# Design review: a minibinder for a DUF5655 domain

The site on this DUF5655 domain-containing protein from Eubacteriales poses a problem of mixed chemistry. Its strands expose aliphatic and aromatic side chains among polar ones, and the surrounding loops add charges, prolines and tyrosines. A binder has to cover the nonpolar surface while leaving the polar groups either water or a partner.

Target sequence: MLDNMLDALKKTPELLTIYEKLKTTLQERYPATVIACQASQIAFVHDELPYLVVTLPHRKKAGQEPYLILSVFLSKRLDNSRFVQITEPYANVWLHHLFLHCVQDLDTDILQWIDLAYRENELTSIPKITHV

Starting binder, 73 residues: MDYFRVIMMRRINYKGRKFTVRIQYDGDEDDDTAKVKVTVVDGDKSVTKSERVPKKDASEEVRELLEELLKLL

Backbone model:
């Protein structure tokens, strides 16, 4: 039986605490969110499109503090020093990666970027009317 | 040292047929390259291909792999 991402989080209580705060916060703000717990990630989905993905780092050194990786899905690049990496793995899908080391890292800036990502999916999910 | 793996799914319409496309992006923070893996699913059939490219070229490589895979289906 394959373990999933939630099972992996349970092995690191500090990270599980951060994740549960994040999950509770987003569920309260966005009741329409669907959460998909997958083998290597947890995806927060609105209108069938992910707006946020949560992953775990690989711990390579003893003594390295644990953290969660958040990947915020935006339609364009948003330059900010909080993002440790910004990538475009598919045209017009920009992943903005950031770290959470503690619950307090989940601040107003991060929540505003997540809000933008969530709301962008409402616009993207509107069907384009095919003209004949 | 961090490992950025993200998997995304898209539904696309190609030549009147609908496909599910799975894109996996694997990037190490300390590496300027990433592995992109594209899987195209058409009902019970699927085809997949991966390539390592500079991170800045990821979207172009995914597009190229997608075009290549769609021709196999």
């Amino acid at each position: 039986m394959l373990d999933n991402m939630l099972d992996a989080l349970k092995k690191t209580p500090e990270l599980l605490t951060i994740y549960e705060k994040l999950k509770t916060t987003l569920q309260e703000r966005y009741p329409a969110t669907v959460i998909a717990c997958q083998a290597s990630q947890i995806a927060f989905v609105h209108d069938e499109l992910p707006y946020l993905v949560v992953t775990l780092p690989h711990r390579k050194k003893a003594g390295q503090e644990p953290y969660l990786i958040l990947s915020v899905f935006l339609s364009k690049r948003l330059d900010n020093s909080r993002f440790v990496q910004i990538t475009e793995p598919y045209a017009n899908v920009w992943l903005h990666h950031l770290f959470l080391h503690c619950v307090q890292d989940l601040d107003t800036d991060i929540l505003q970027w997540i809000d933008l990502a969530y709301r962008e999916n409402e616009l993207t999910s509107i069907p384009k009317i095919t003209h004949v | 040292m961090d490992y950025f793996r993200v998997i995304m799914m898209r539904r696309i319409n190609y030549k009147g047929r609908k496909f599910t496309v799975r894109i996996q992006y694997d990037g190490d923070e300390d590496d300027d390259t990433a592995k992109v893996k594209v899987t195209v699913v058409d009902g019970d059939k699927s085809v997949t291909k991966s390539e390592r490219v500079p991170k800045k070229d990821a979207s172009e490589e995914v597009r190229e792999l997608l075009e290549e895979l769609l021709k196999l289906l």

All structures and binding outcomes here are computed predictions, not measurements.

The binder's first strand initially lies against the target's sheet, while its second strand and helix meet the target segment from T87 to Y90. Each mutant is made from the baseline, meaning the best design so far, and compared with it. Replacements always refer to the binder.

## The sheet face and the Y90 loop

The first mutant is V6K+L66I. Binder V6, in the first strand, rests on target F73 and L95, while L66 in the binder's helix has no consistent partner. If this pair is introduced, binding is predicted to weaken greatly. The mutant cannot be placed reliably on the target. Burying a lysine charge against nonpolar side chains is the likely cause, although the two replacements are not separated.

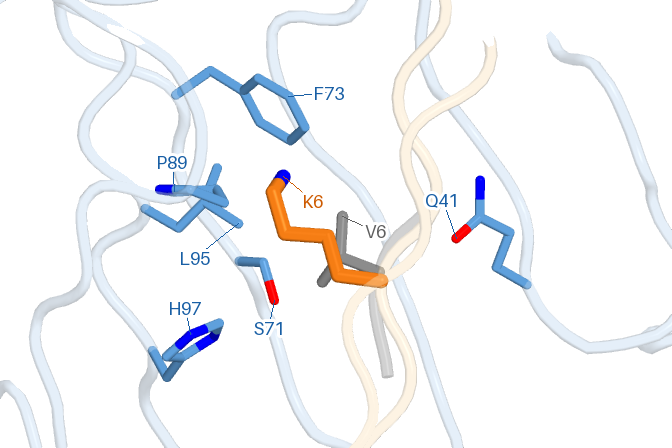
V6K overlaid on the earlier pose near target F73 and L95, with the old side chain gray, the new one orange and target residues blue. The close-ups each come from a single predicted structure, whose polar contacts are dashed; some don't hold up in repeat predictions, and the text doesn't count them.

Consider A58N+S59R, in the helix. Binder A58 grazes target E88 and P89, and binder S59 sits against target E88 and Y90. Relative to the baseline, predicted affinity is sharply lowered. No dependable complex emerges. The helix may run too close to this loop to accept larger side chains, but either replacement could be responsible.

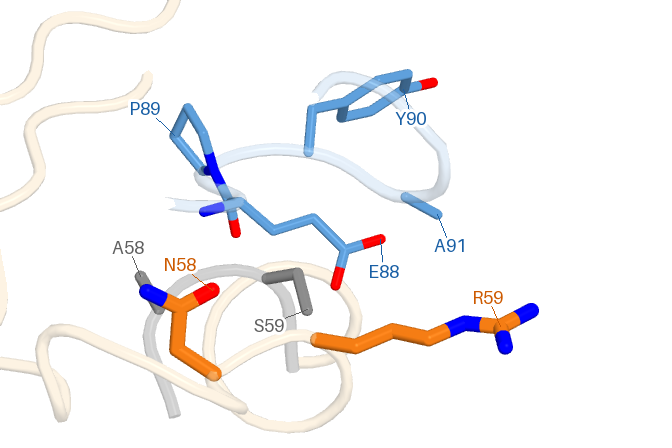
A58N+S59R overlaid on the earlier pose, beside target E88, P89, Y90 and A91.

E29D shortens an acidic binder loop residue that only brushes target Q85. There is reason to expect that it makes binding neither stronger nor weaker. Aspartate keeps the charge and the same glancing contact, so the lost methylene probably matters little. The baseline keeps E29.

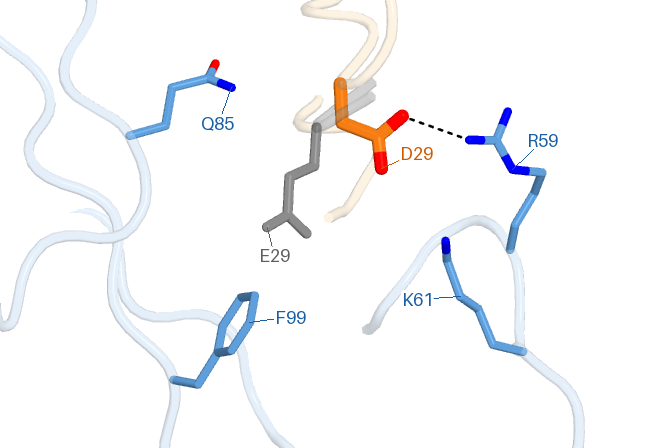
E29D with target R59, K61, Q85 and F99.

I23L alters a second-strand residue that lies against target Y90. If it is introduced, binding is predicted to stay about the same. Leucine meets the same ring, presumably because it offers a similar nonpolar volume despite its different branching. It is not carried forward.

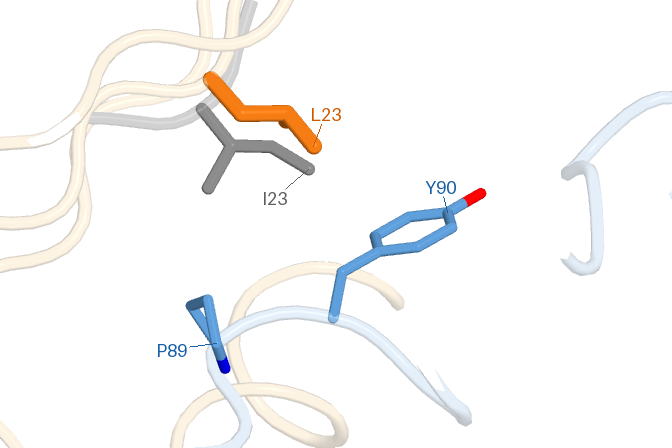
I23L beside target P89 and Y90.

Consider I23W, which puts a large aromatic group at that same contact with target Y90. Modelled affinity falls far below the baseline, and the binder has no well-defined placement. Since leucine is tolerated, the likely difficulty is an indole too bulky for the space between the binder and the loop.

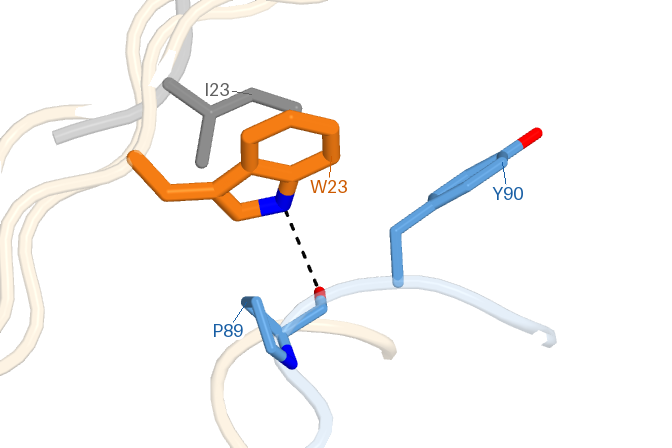
I23W beside target P89 and Y90.

R5S+R10E removes two positive charges from the first strand and adds a negative one. Binder R5 skims target S40, Q41 and T55, while binder R10 leans on target L49. There is reason to expect that the pair makes binding weaker. The serine only grazes target T55 and H58, and the glutamate target L49 and K128. Binder V6 also leaves target F73. The lost packing seems to outweigh a new salt bridge from binder R11 to target E48.

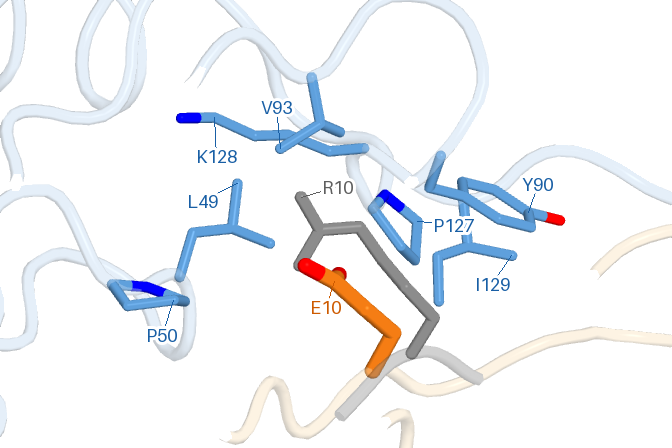
R10E with target L49, P50, Y90 and K128.

I23A+S59V changes two residues that touch target Y90, with binder S59 also meeting target E88. If both are introduced, binding is expected to weaken severely. There is no trustworthy arrangement from which to read contacts. Alanine may leave a gap beside the ring, or the branched valine may crowd the loop and strain the helix. The starting design remains the baseline.

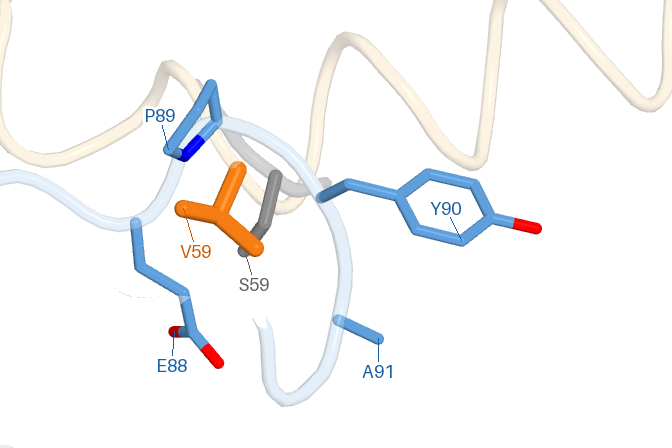
S59V overlaid on the earlier pose, with target E88, P89, Y90 and A91.

## The first strand, from the target's sheet to its C-terminal tail

Consider D2H+N13I, which changes a loop residue just before the first strand and a residue near its far end. Neither has a steady contact with the target. Relative to the baseline, predicted affinity is raised, and both replacements are carried forward.

Binder H2 hydrogen-bonds to target Y67 and lies against target Y67 and F99. Binder I13 meets target I129 and H131, and its backbone pairs with target T130 and V132. Binder R11 and I12 also engage this tail, and binder M8 reaches target Y90, although binder V6 and R10 lose target F73 and L49 respectively. The gain plausibly comes from extending the interface at both ends, with each replacement's share unknown.

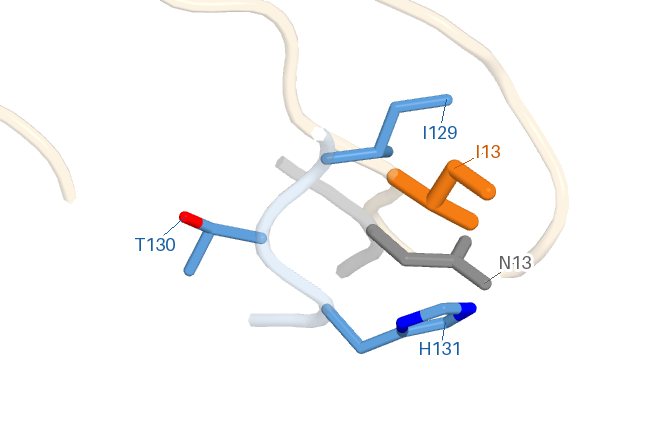
N13I with target I129, T130 and H131.

In I7L+I12T, binder I7 has a backbone hydrogen bond to target Q41, and binder I12 rests on target T130 and V132. There is reason to expect that these replacements make binding much weaker. Leucine preserves the backbone bond, while threonine touches target I129 and bonds to its backbone. However, binder I13 loses its pairing with target T130, and binder M8 loses target Y90 and V93. A polar side chain may draw the tail into a poorer alignment, though the leucine could also contribute.

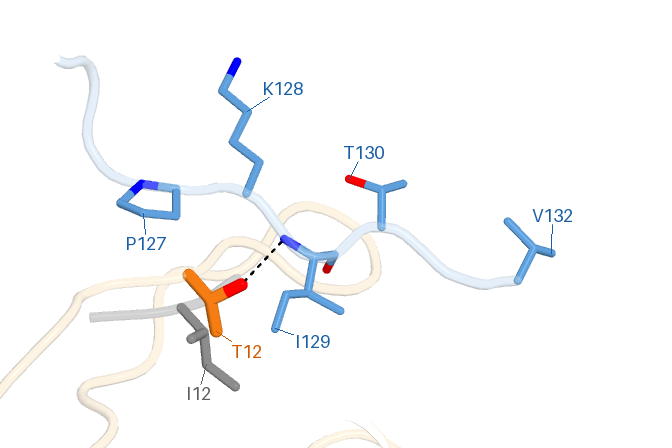
I12T with target P127, K128, I129, T130 and V132.

F4L removes a first-strand ring that sits among target I69, V84, Q85, H97 and F99. If it is introduced, binding is predicted to weaken. Leucine retains target I69, Q85 and H97 but no longer reaches V84 or F99, and binder H2 loses its hydrogen bond to target Y67. This broad patch appears to need the span of a ring as well as its hydrophobicity.

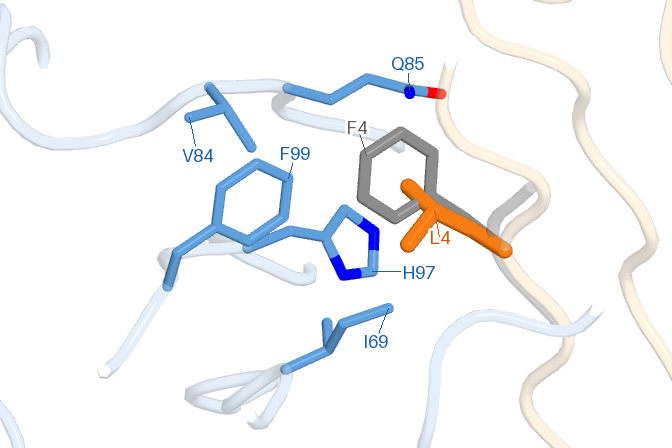
F4L among target I69, V84, Q85, H97 and F99.

Consider R11P, at a first-strand position whose backbone pairs with target T130. Computed affinity is raised far above the baseline, and the mutant becomes the new baseline. Proline gives up that pairing and nestles against target E48 and I126. Further along, binder V6 gains target V53 and F73, and binder I7 closes onto target Q41, while binder H2, M8 and I12 each shed some packing. Proline has no amide hydrogen and often disrupts strands, but here its rigid ring may fix a backbone shape that seats the strand better.

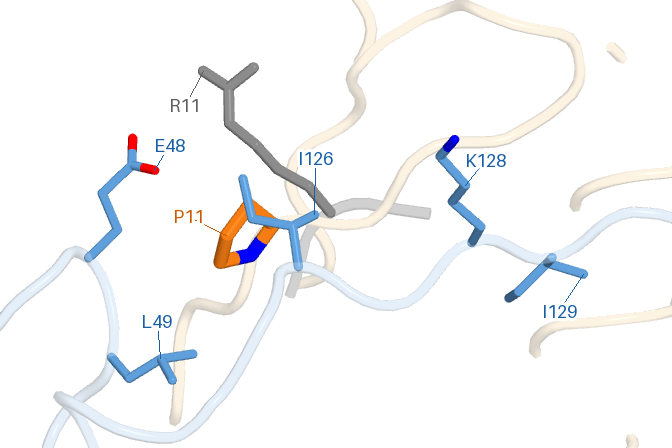
R11P with target E48, L49, I126, K128 and I129.

## The flanks of the binder's sheet

M9F+Y25F involves two binder strands. M9, in the first, lightly touches target Q38, E48 and P50, and Y25, in the second, covers target T87 and P89. There is reason to expect that the pair makes binding weaker. Binder F9 now contacts target A43, V45 and P50, and binder F25 keeps the tyrosine's partners. Binder H2 regains target Y67, while binder M8 exchanges target L95 for Y90. That shift or the missing hydroxyl could be costly, but the contacts do not settle it.

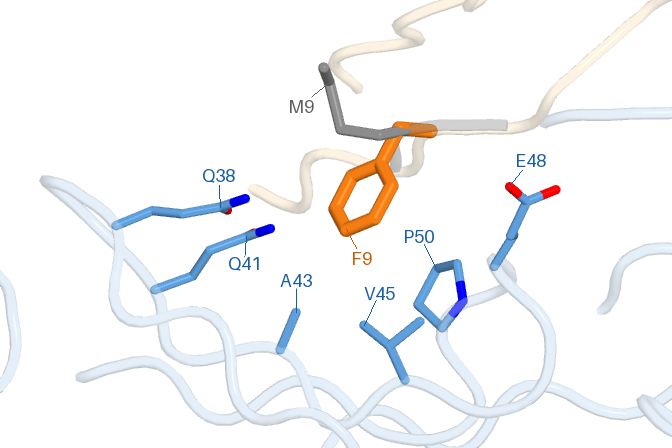
M9F with target Q38, A43, V45, E48 and P50.

Y3I+K18H replaces a first-strand tyrosine lying against target H58 and a second-strand lysine that forms a salt bridge with target E48. If both are introduced, binding is predicted to weaken greatly. Isoleucine scarcely reaches target H58, and the shorter, mostly neutral histidine finds no lasting partner. Binder V6, I7 and R10 also lose packing against target V53, Q41 and L49 respectively. The ring contact, the charge pair or both probably help hold the first strand down.

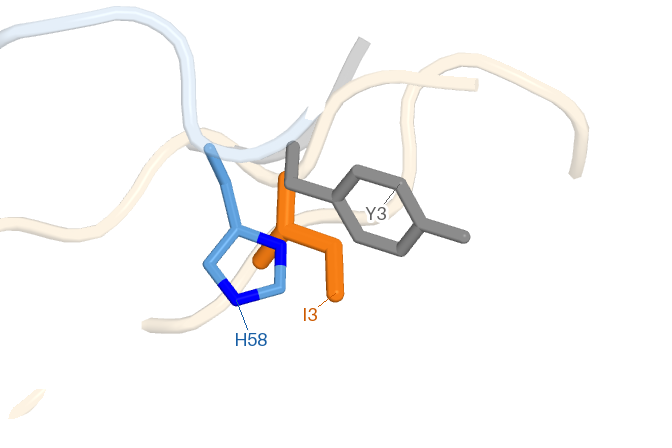
Y3I beside target H58.

Consider Y14H, at the far end of the first strand, where the tyrosine lies on target I129 and V132. Relative to the baseline, predicted affinity is steeply lowered. Histidine keeps only a faint contact with target V132. Binder I13 picks up target I129, but binder P11 and I13 both lose target I126, and binder M8 loses target L95. A smaller, more polar ring seems a poor support for the tail's aliphatic side chains.

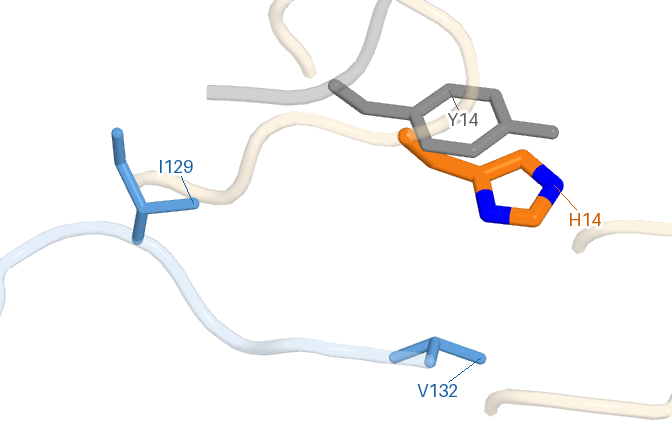
Y14H with target I129 and V132.

## The helix and the rim of the site

G27T+A58S adds hydroxyl groups to the second strand and the helix. Binder G27 has no regular target contact, and binder A58 just reaches target E88 and P89. There is reason to expect that the pair makes binding stronger, and both replacements join the baseline. Binder T27 hydrogen-bonds to target Q85, as does the binder's loop residue K55, while binder V6 loses target V53. The serine remains as peripheral as the alanine. Satisfying the glutamine's amide is the likeliest benefit, but neither replacement is tested alone.

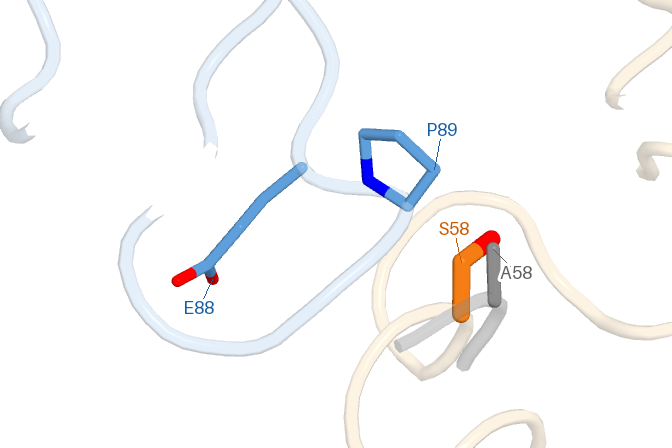
A58S beside target E88 and P89.

In M9N+S59A, binder M9 has only marginal contact with target E48 and P50. Binder S59 sits against target E88 and Y90 and now shares a backbone hydrogen bond with that glutamate. If the pair is introduced, modelled binding stays about the same, so it is not kept. Asparagine remains at the margin, near target Q38, E48 and P50, and alanine preserves the serine's contacts. Neither original side chain seems to supply anything essential.

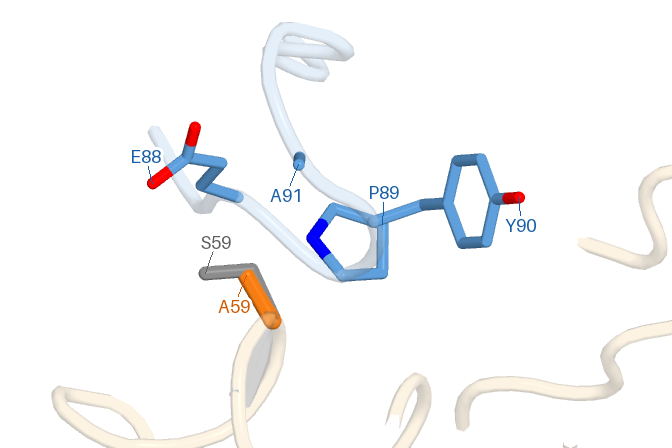
S59A with target E88, P89, Y90 and A91.

Consider Y14H+E29T. Binder Y14 still rests on target I129 and V132, and the binder's loop residue E29 brushes target V84 and Q85. Predicted affinity is lowered relative to the baseline. Neither new residue holds a target contact. Binder Y3 shifts from target H58 to R59, binder V6 from target F73 to V53, and binder M8 from target P89 to Y90. Given the result for Y14H alone, lost support for the tail is the probable cause. The drop is smaller here, but the baseline differs too, so this does not show that threonine compensates.

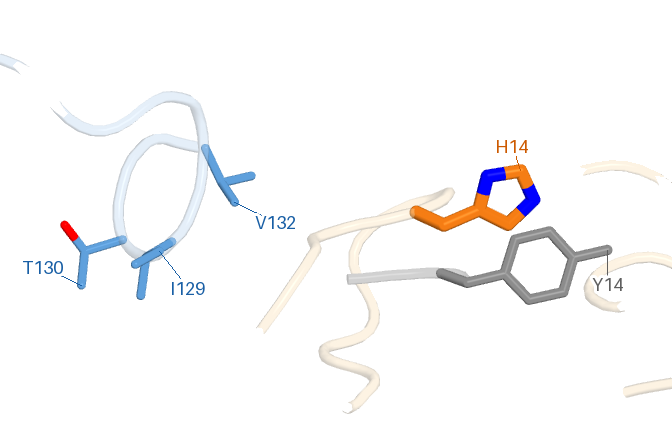
Y14H with target I129, T130 and V132.

R5K keeps the positive charge of a first-strand residue that only skims target S40, Q41 and T55. There is reason to expect that it makes binding much weaker. Lysine still grazes target Q41 and T55, but binder T27 and K55 lose their bonds to target Q85, and binder V6 moves from target F73 to V53. Binder H2 gains target V84, and binder S58 bonds to the backbone of target E88. The local contacts do not explain so large an effect, though the distant changes suggest that the binder sits differently.

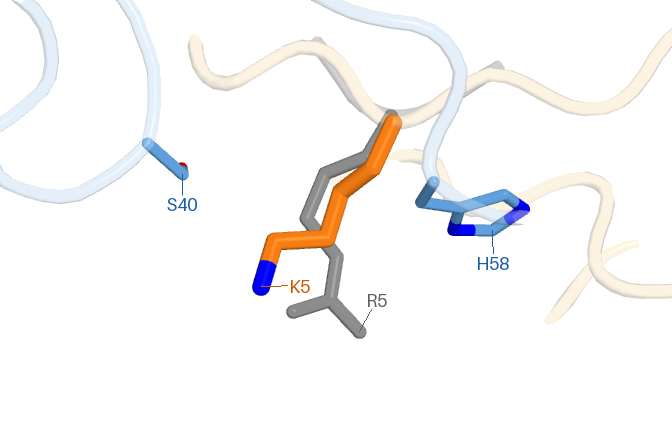
R5K with target S40 and H58.

S59A on its own removes the hydroxyl from the helix residue that meets target E88 and Y90. If it is introduced, binding is predicted to stay about the same. Alanine keeps both the packing and the backbone bond to target E88, which suggests that the hydroxyl is dispensable. The baseline retains serine.

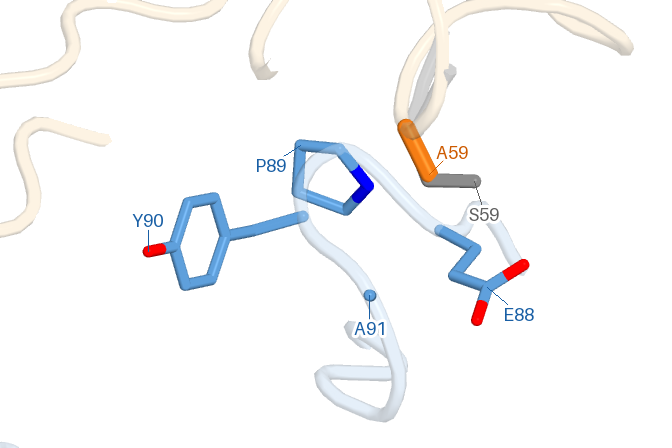
S59A beside target E88, P89, Y90 and A91.

## The whole interface

The best design overall carries D2H+R11P+N13I+G27T+A58S. It is predicted to bind far better than the starting design, and its interface is modelled with confidence.

Final sequence: MHYFRVIMMRPIIYKGRKFTVRIQYDTDEDDDTAKVKVTVVDGDKSVTKSERVPKKDSSEEVRELLEELLKLL

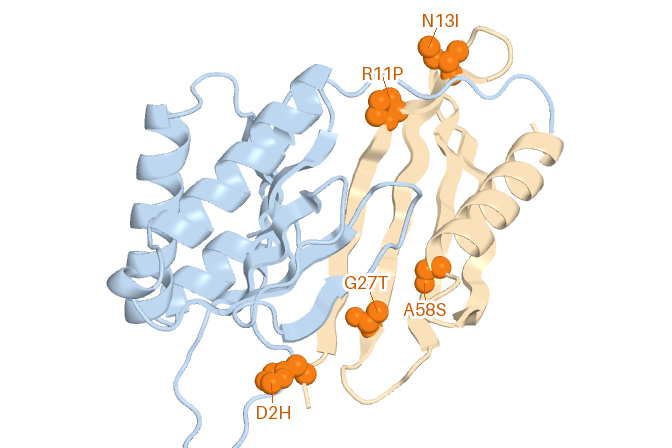
The final complex, with the target pale blue, the binder pale orange and side chains that differ from the start as orange spheres.

On the target's sheet, the predictions favor a nonpolar strand face. Binder F4 supplies a ring for the patch around target I69, V84 and F99, binder V6 and M8 cover target F73 and L95, and the backbone of binder I7 bonds to target Q41. Beside the target's Y90 loop, they favor a medium aliphatic residue at binder position 23 and a small one, serine or alanine, at 59.

At the target's tail, they favor proline at binder position 11 and tyrosine at 14. Between these, binder I13 contacts target I126 and K128 and, in the final model, pairs its backbone with target P127 and I129. Binder L66 and L70 add nonpolar cover from the helix. Around the rim, the favored design sets binder H2 and Y3 against target F99 and H58 respectively, binder K18 against the charge of target E48, and binder T27 and K55 as hydrogen-bond partners for target Q85.

The predictions argue against leucine at binder position 4, lysine in place of arginine at 5, histidine at 14 and tryptophan at 23. With less certainty, because the evidence comes from paired replacements, they also discourage a charge at 6, a polar residue at 12, alanine at 23, bulk at 59, and giving up the binder's Y3 ring or K18 charge.